# Editing a minibinder against a Butyricimonas sigma-70 factor

The target was an RNA polymerase sigma-70 factor from Butyricimonas, possibly a single domain of it.

Target sequence: MKNLLQDNLEGNVTFKKIFVTYYARIVYFAFQIIGDREEAEDIAQDTFVNFWNQKENVSQHEVAIKNYLYLTAKNLCLNQIRHNNIVKDYQAKNQFSIFDDTDIVNAIVSSEISSRIYQAIETLPAQCREVTRMAYIQGLKNQEIADNLQISINSVRVHKQRAIHLLRDKLSKKDLLLMIIFEKKLNSF

Starting minibinder: MSLEELIRRLRAVFFNLAGMSPEELSEAAREVVREAKRAARDPGNSPETRRRARRILRRVQKLIFLYTVMHGEMDDLIIALMELVEA

A model of the two together, with the target as the first chain:
Amino acid sequence: MKNLLQDNLEGNVTFKKIFVTYYARIVYFAFQIIGDREEAEDIAQDTFVNFWNQKENVSQHEVAIKNYLYLTAKNLCLNQIRHNNIVKDYQAKNQFSIFDDTDIVNAIVSSEISSRIYQAIETLPAQCREVTRMAYIQGLKNQEIADNLQISINSVRVHKQRAIHLLRDKLSKKDLLLMIIFEKKLNSF
Amino acid sequence: MSLEELIRRLRAVFFNLAGMSPEELSEAAREVVREAKRAARDPGNSPETRRRARRILRRVQKLIFLYTVMHGEMDDLIIALMELVEA
């Protein structure tokens, strides 16, 4: 009886909470393996569809759920790479290196650093938070943010400056620098 | 609207999905669906463009699925969005 309540994702750990916590991390993780933003997004979306469909076979402990998500995403990435190699066989042989466990561990560590940044962004005032999410998590450019929020591009710049100022109290200097570098990587996609 | 812009709009929706109302989701996604269907069905578009448009539609299907499981039921607006994708 006790384990049934803990194994019910709707009882103790909601699917909504898990998605909010891990989706961005899984996108970034998949991108570090696959190198293509659209494919990484598809992998992350499929990971969560798979998790829902298999939830009865996953322990309800957060560590087990996290490990399941990263393992599922890893397997989907490797499957996609094999499919890409079949289609682009000559080119894939010359560009594709054998992934090892060190590359996967580094991808996991990088995505967890992004989690601290994401959590700090959630503490920002509403308008500032939305601008910062769009810029630093979603990788939208300033004009795209302005269009989405129906505000001026100057207002976007002001909110980004305010966000950096506020986040200095929430993030270490290292994490703040990583957030800025992370945005640059997302925008270079 | 380009397919790249449609993908970018869906990207924003996926990041905000848990907090969206059925009205917000429908408003954000309906034009994406209409544009992607038009692109997928236009014989003037390359096979690659049509394939990418169908991929966008599959993303909307995943979006609707994930939204429904997060919120536990389907609002009439979400049902209408699903029917728009499948038509």

All structures and statements about binding here came from computation, not measurement.

## Helix 1 and its partners on helix 3

The first variant made the edit F14W on binder helix 1, where phenylalanine lay against the target's Y23 and Q45. Affinity was expected to stay about the same. Tryptophan also reached target F19, to no evident benefit, and the starting design remained the template.

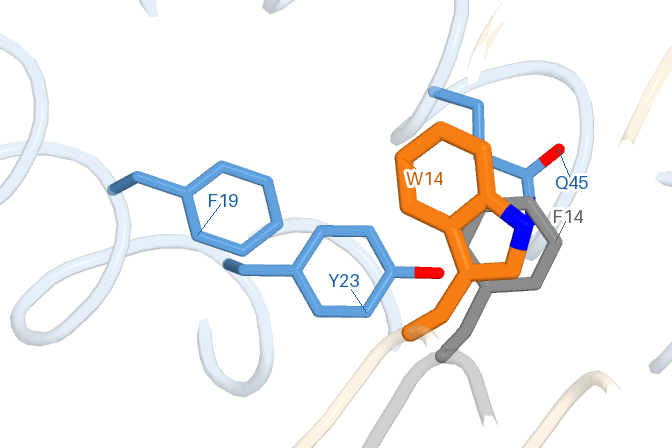
F14W beside target F19, Y23 and Q45, with the old side chain gray, the new one orange and target residues blue. These views use one predicted model apiece and draw its polar contacts as dashes; the text follows the consensus of the predictions, so the two can differ.

Next came R11H with F65E. Binder R11 had formed a salt bridge with target E41 and touched R37, while F65, on helix 3, rested on target V49 and W52. The pair was expected to reduce affinity sharply, and no reliable complex emerged. Losing the salt bridge or putting a charge against hydrophobic residues could each have contributed.

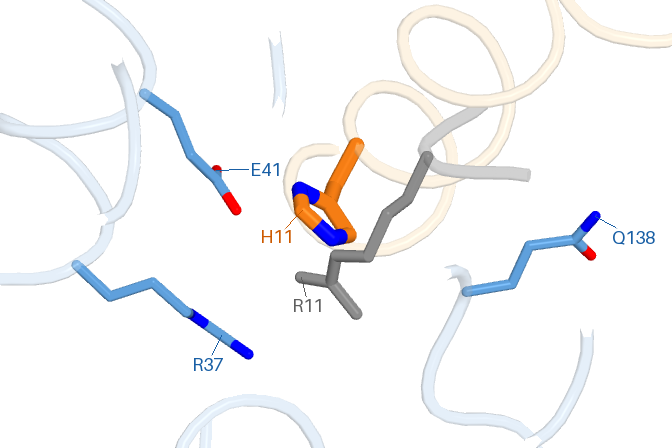
R11H with target R37, E41 and Q138.

A18R replaced a small helix 1 residue that touched the target's K16. Expected affinity fell steeply, and the binder could not be placed with confidence. Arginine probably brought too much bulk, along with a positive charge next to a lysine.

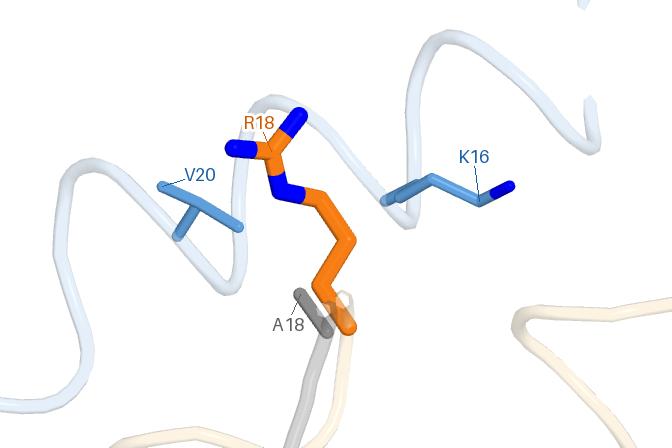
A18R near target K16 and V20.

## The acidic patch and its surroundings

E27R and R59Q arrived together. Binder E27, on helix 2, had no lasting contact with the target. R59, on helix 3, formed salt bridges with target E41 and D42 and a hydrogen bond to the backbone of E38. This variant was expected to enhance affinity and became the template.

R27 made no lasting contact either, Q59 settled against target Q45, and binder R55 lost its salt bridge to D42. The contacts did not explain the gain, and neither edit could be credited alone.

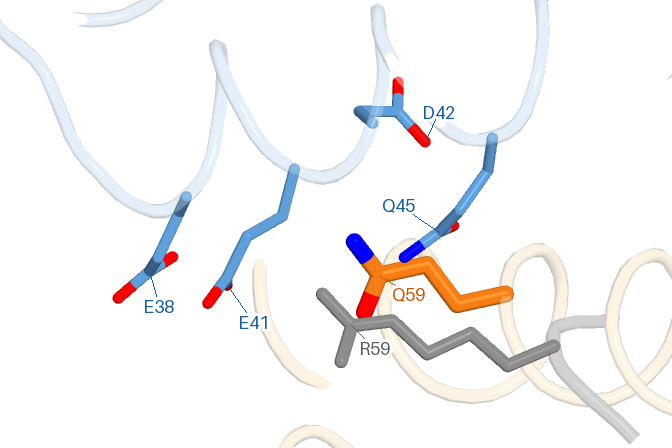
R59Q among target E38, E41, D42 and Q45.

F15M was paired with R52N. The binder's F15 lay against target Y23, A24, I137 and Q138, and its R52 formed a salt bridge with target E38. Together the edits were expected to reduce affinity. Methionine held only Y23 and A24, and N52 lost touch with the target, although binder R55 and Q59 picked up interactions with D42. Either the smaller footprint or the missing E38 bridge might have been responsible.

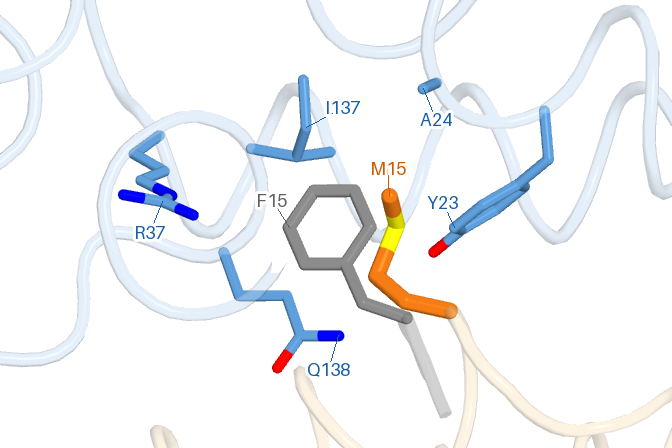
F15M with target Y23, A24, R37, I137 and Q138.

K62L and L66M changed neighboring turns of helix 3. Binder K62 bridged to target D42 and D46 while lying along Q45 and V49, and L66 nestled against target F15, F48 and V49. A large drop in affinity was expected, with no dependable binding arrangement. Leucine cannot pair with aspartates, and methionine may have fitted the hydrophobic patch less well.

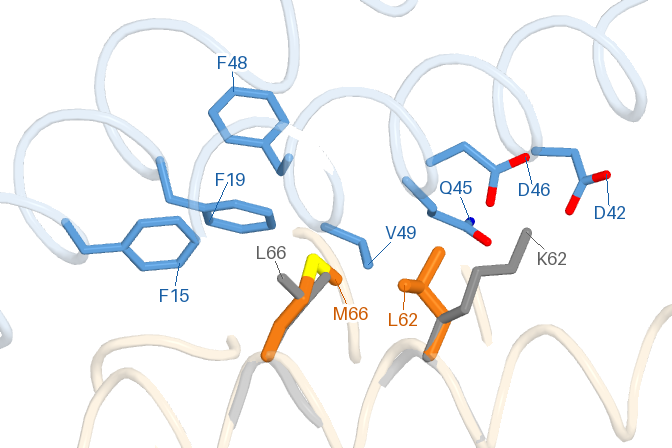
L66M and K62L laid onto the earlier design's pose, with target F15, F19, D42, Q45, D46, F48 and V49.

The following variant combined A12E, at a binder residue that grazed target L140, with Q59R, which replaced the glutamine beside target Q45. It was expected to reduce affinity. E12 merely brushed target Q138, while R59 recovered its original bonds. Binder R55 also regained D42, and R8 met L140. The result was consistent with a preference for glutamine at 59, but the added glutamate could also have caused it.

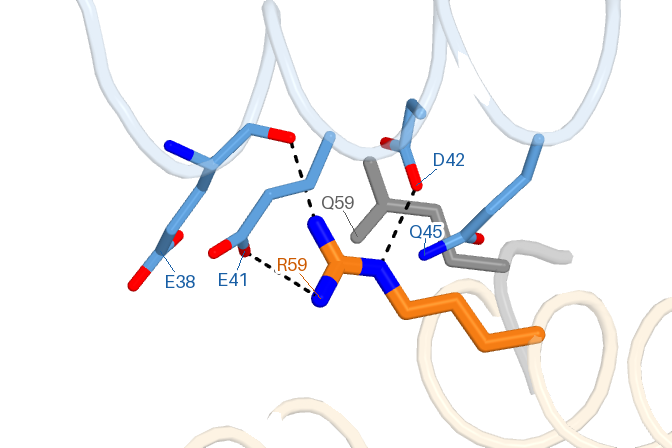
Q59R facing target E38, E41, D42 and Q45.

## The end of helix 3

V69M and M70Y altered binder residues in a largely aromatic part of the site: V69 touched target F15 and W52, and M70 touched target F15, K16 and F19. The edits were expected to reduce affinity greatly, and the modelled complex was unreliable. Both added bulk, so crowding was a plausible cause.

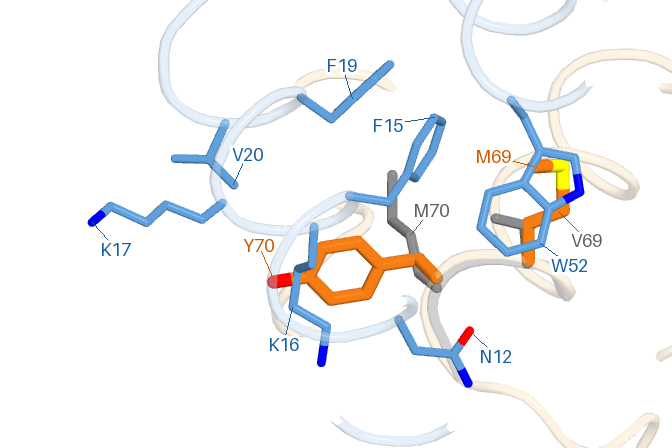
V69M and M70Y laid onto the earlier design's pose, with target N12, F15, K16, K17, F19, V20 and W52.

A18D with V69I revisited the binder's alanine beside target K16 and its valine against target F15 and W52. Here too, expected affinity dropped sharply and no trustworthy placement was found. Aspartate might have paired with K16, yet both charges had now fared badly at 18, hinting that size mattered more. The larger isoleucine could equally have been at fault.

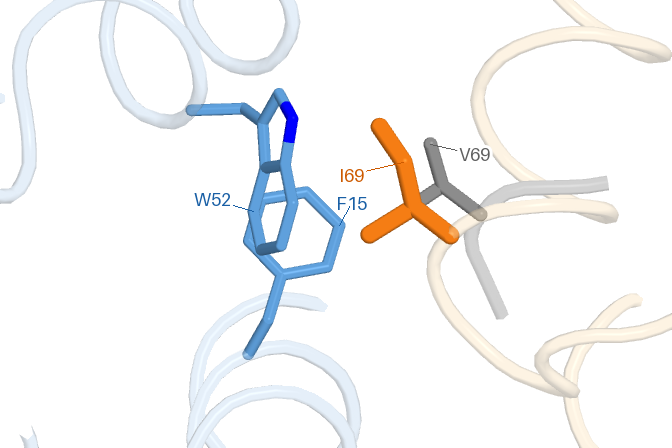
V69I beside target F15 and W52.

## The rings around target Y23

F15Y added a hydroxyl to the binder ring that touched target Y23, A24, I137 and Q138. No real change in affinity was expected, and the template was kept. Tyrosine retained those neighbors except Q138, apparently serving much as phenylalanine had.

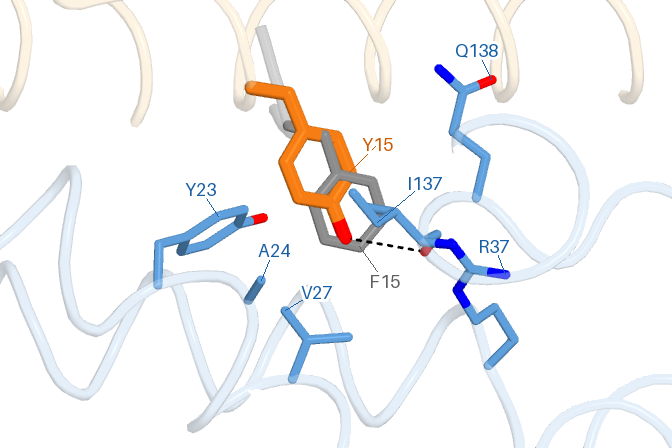
F15Y with target Y23, A24, V27, R37, I137 and Q138.

F14W returned, now on the template carrying E27R and R59Q, again replacing the ring against target Y23 and Q45. This time it was expected to reduce affinity substantially. Tryptophan reached target F19 as before, and binder R55 and Q59 gained interactions with D42, so the contacts offered no explanation. An edit tolerated in one background was costly in another.

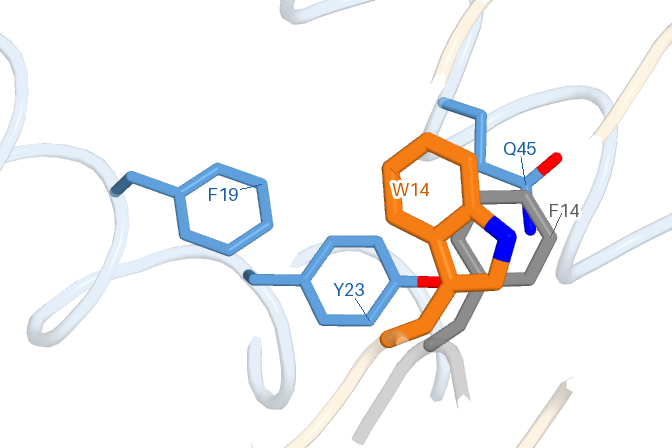
F14W alongside target F19, Y23 and Q45.

F15L removed the binder's aromatic ring from among target Y23, A24, I137 and Q138. Expected affinity was essentially unchanged, and the template stayed. Leucine touched only Y23, suggesting that the wider contacts were dispensable and casting more suspicion on R52N in the earlier F15M pair.

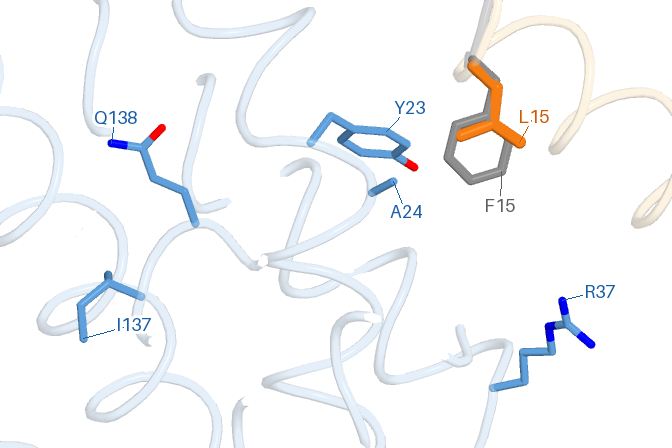
F15L with target Y23, A24, R37, I137 and Q138.

F15Y was then combined with F65E, changing that same binder ring and the one resting on target V49 and W52. The pair was expected to leave affinity about level and was not carried forward. Y15 touched target Y23 and A24, while E65 kept V49 but lost W52. This tolerance pointed toward R11H as the trouble in the earlier F65E variant, though the template and partner edit differed.

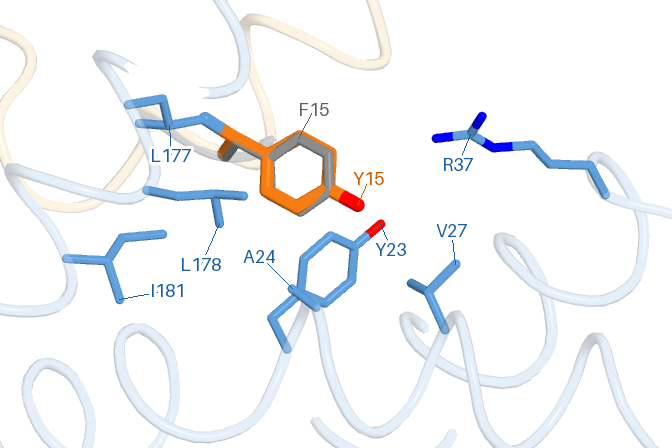
F15Y with the old binder laid onto the new pose, showing target Y23, A24, V27, R37, L177, L178 and I181.

## Contacts with target W52, Q45 and E38

V69A trimmed the binder's valine against target F15 and W52. This single edit was expected to enhance affinity and gave the next template. Alanine kept both aromatic neighbors, and its backbone formed a hydrogen bond with target N12. Farther along the helix, binder R55 and Q59 engaged D42. The smaller side chain probably let the helix sit closer, which also fitted the poor showing of variants with methionine or isoleucine here.

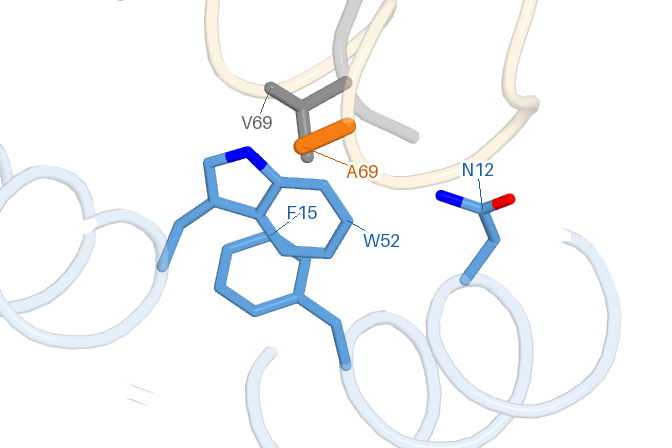
V69A with target N12, F15 and W52.

F14Y and F15Y added hydroxyls to both helix 1 rings, the first against target Y23 and Q45, the second against Y23, A24, I137 and Q138. Expected affinity rose, and the variant became the template. Both tyrosines preserved those contacts, Y14 added a hydrogen bond to Q45, and binder R8 came to rest on target L140 and E144. Since F15Y had been neutral earlier, the new hydrogen bond was an attractive explanation, but F14Y was never tested alone.

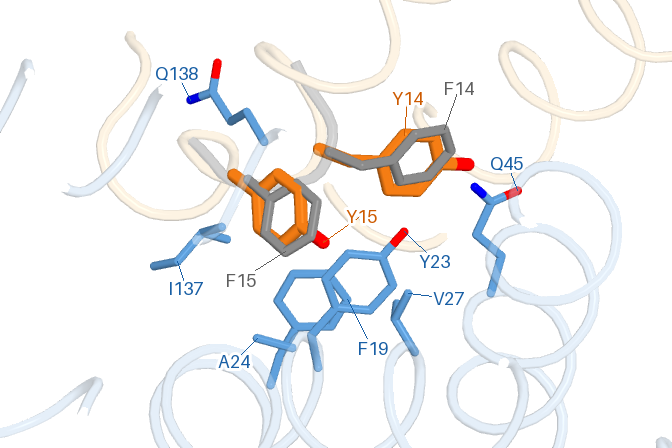
F14Y and F15Y with target F19, Y23, A24, V27, Q45, I137 and Q138.

I7V shortened a helix 1 residue touching target E38, and the accompanying D75P changed a binder loop residue with no consistent target contact. Affinity was expected to hold roughly steady, so the template stood. V7 still reached E38 and P75 remained out of contact. Binder Y15 lost Q138 and A69 lost its hydrogen bond to N12, suggesting that neither interaction was essential.

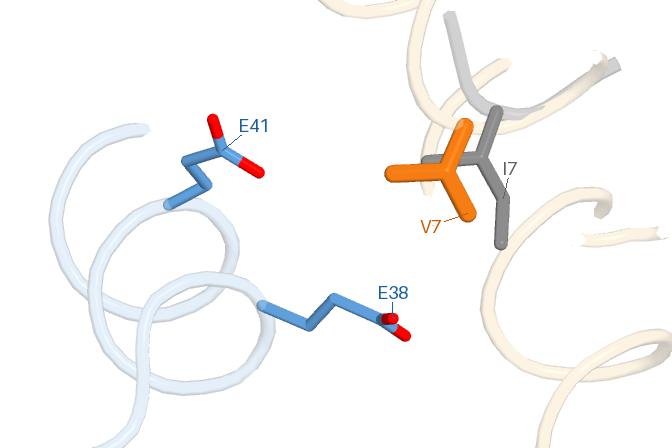
I7V near target E38 and E41.

## The whole interface

The best design carried F14Y, F15Y, E27R, R59Q and V69A. Its interface was modelled with confidence, and its edits were expected to enhance affinity greatly over the start.

Final sequence: MSLEELIRRLRAVYYNLAGMSPEELSRAAREVVREAKRAARDPGNSPETRRRARRILRQVQKLIFLYTAMHGEMDDLIIALMELVEA

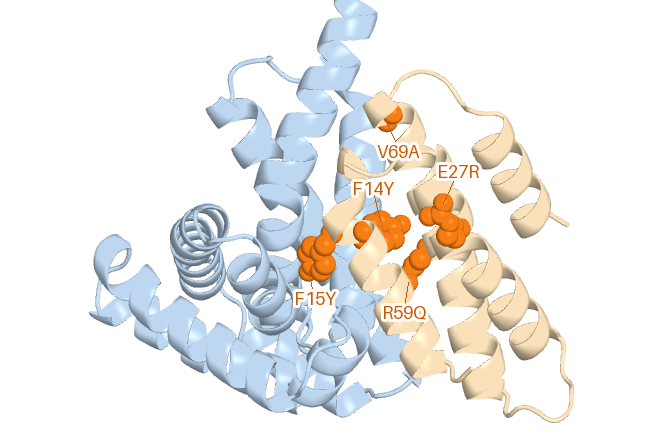
The final complex, with the target pale blue, the binder pale orange and side chains that differ from the start as orange spheres.

The predictions favored a binder that met the target's acidic patch with well-placed positive charges: R11 to E41, R52 and R55 to E38, and K62 to D42 and D46. Variants replacing R11, R52 or K62 all lost ground, though each carried a second edit. Extra salt bridges were no guarantee, since the favored designs had glutamine at binder position 59.

On helix 1, the predictions favored tyrosine at 14, against target Y23 and Q45, while tryptophan there was a risk. Position 15 accepted phenylalanine, tyrosine or leucine. Position 18 did best as alanine, with larger, charged residues to be avoided.

Against the target's hydrophobic patch of F15, F19, F48, V49 and W52, the favored binder kept L66 and M70, with F65 apparently more negotiable. At 69 the predictions preferred a small alanine, and argued against adding bulk at that end of helix 3.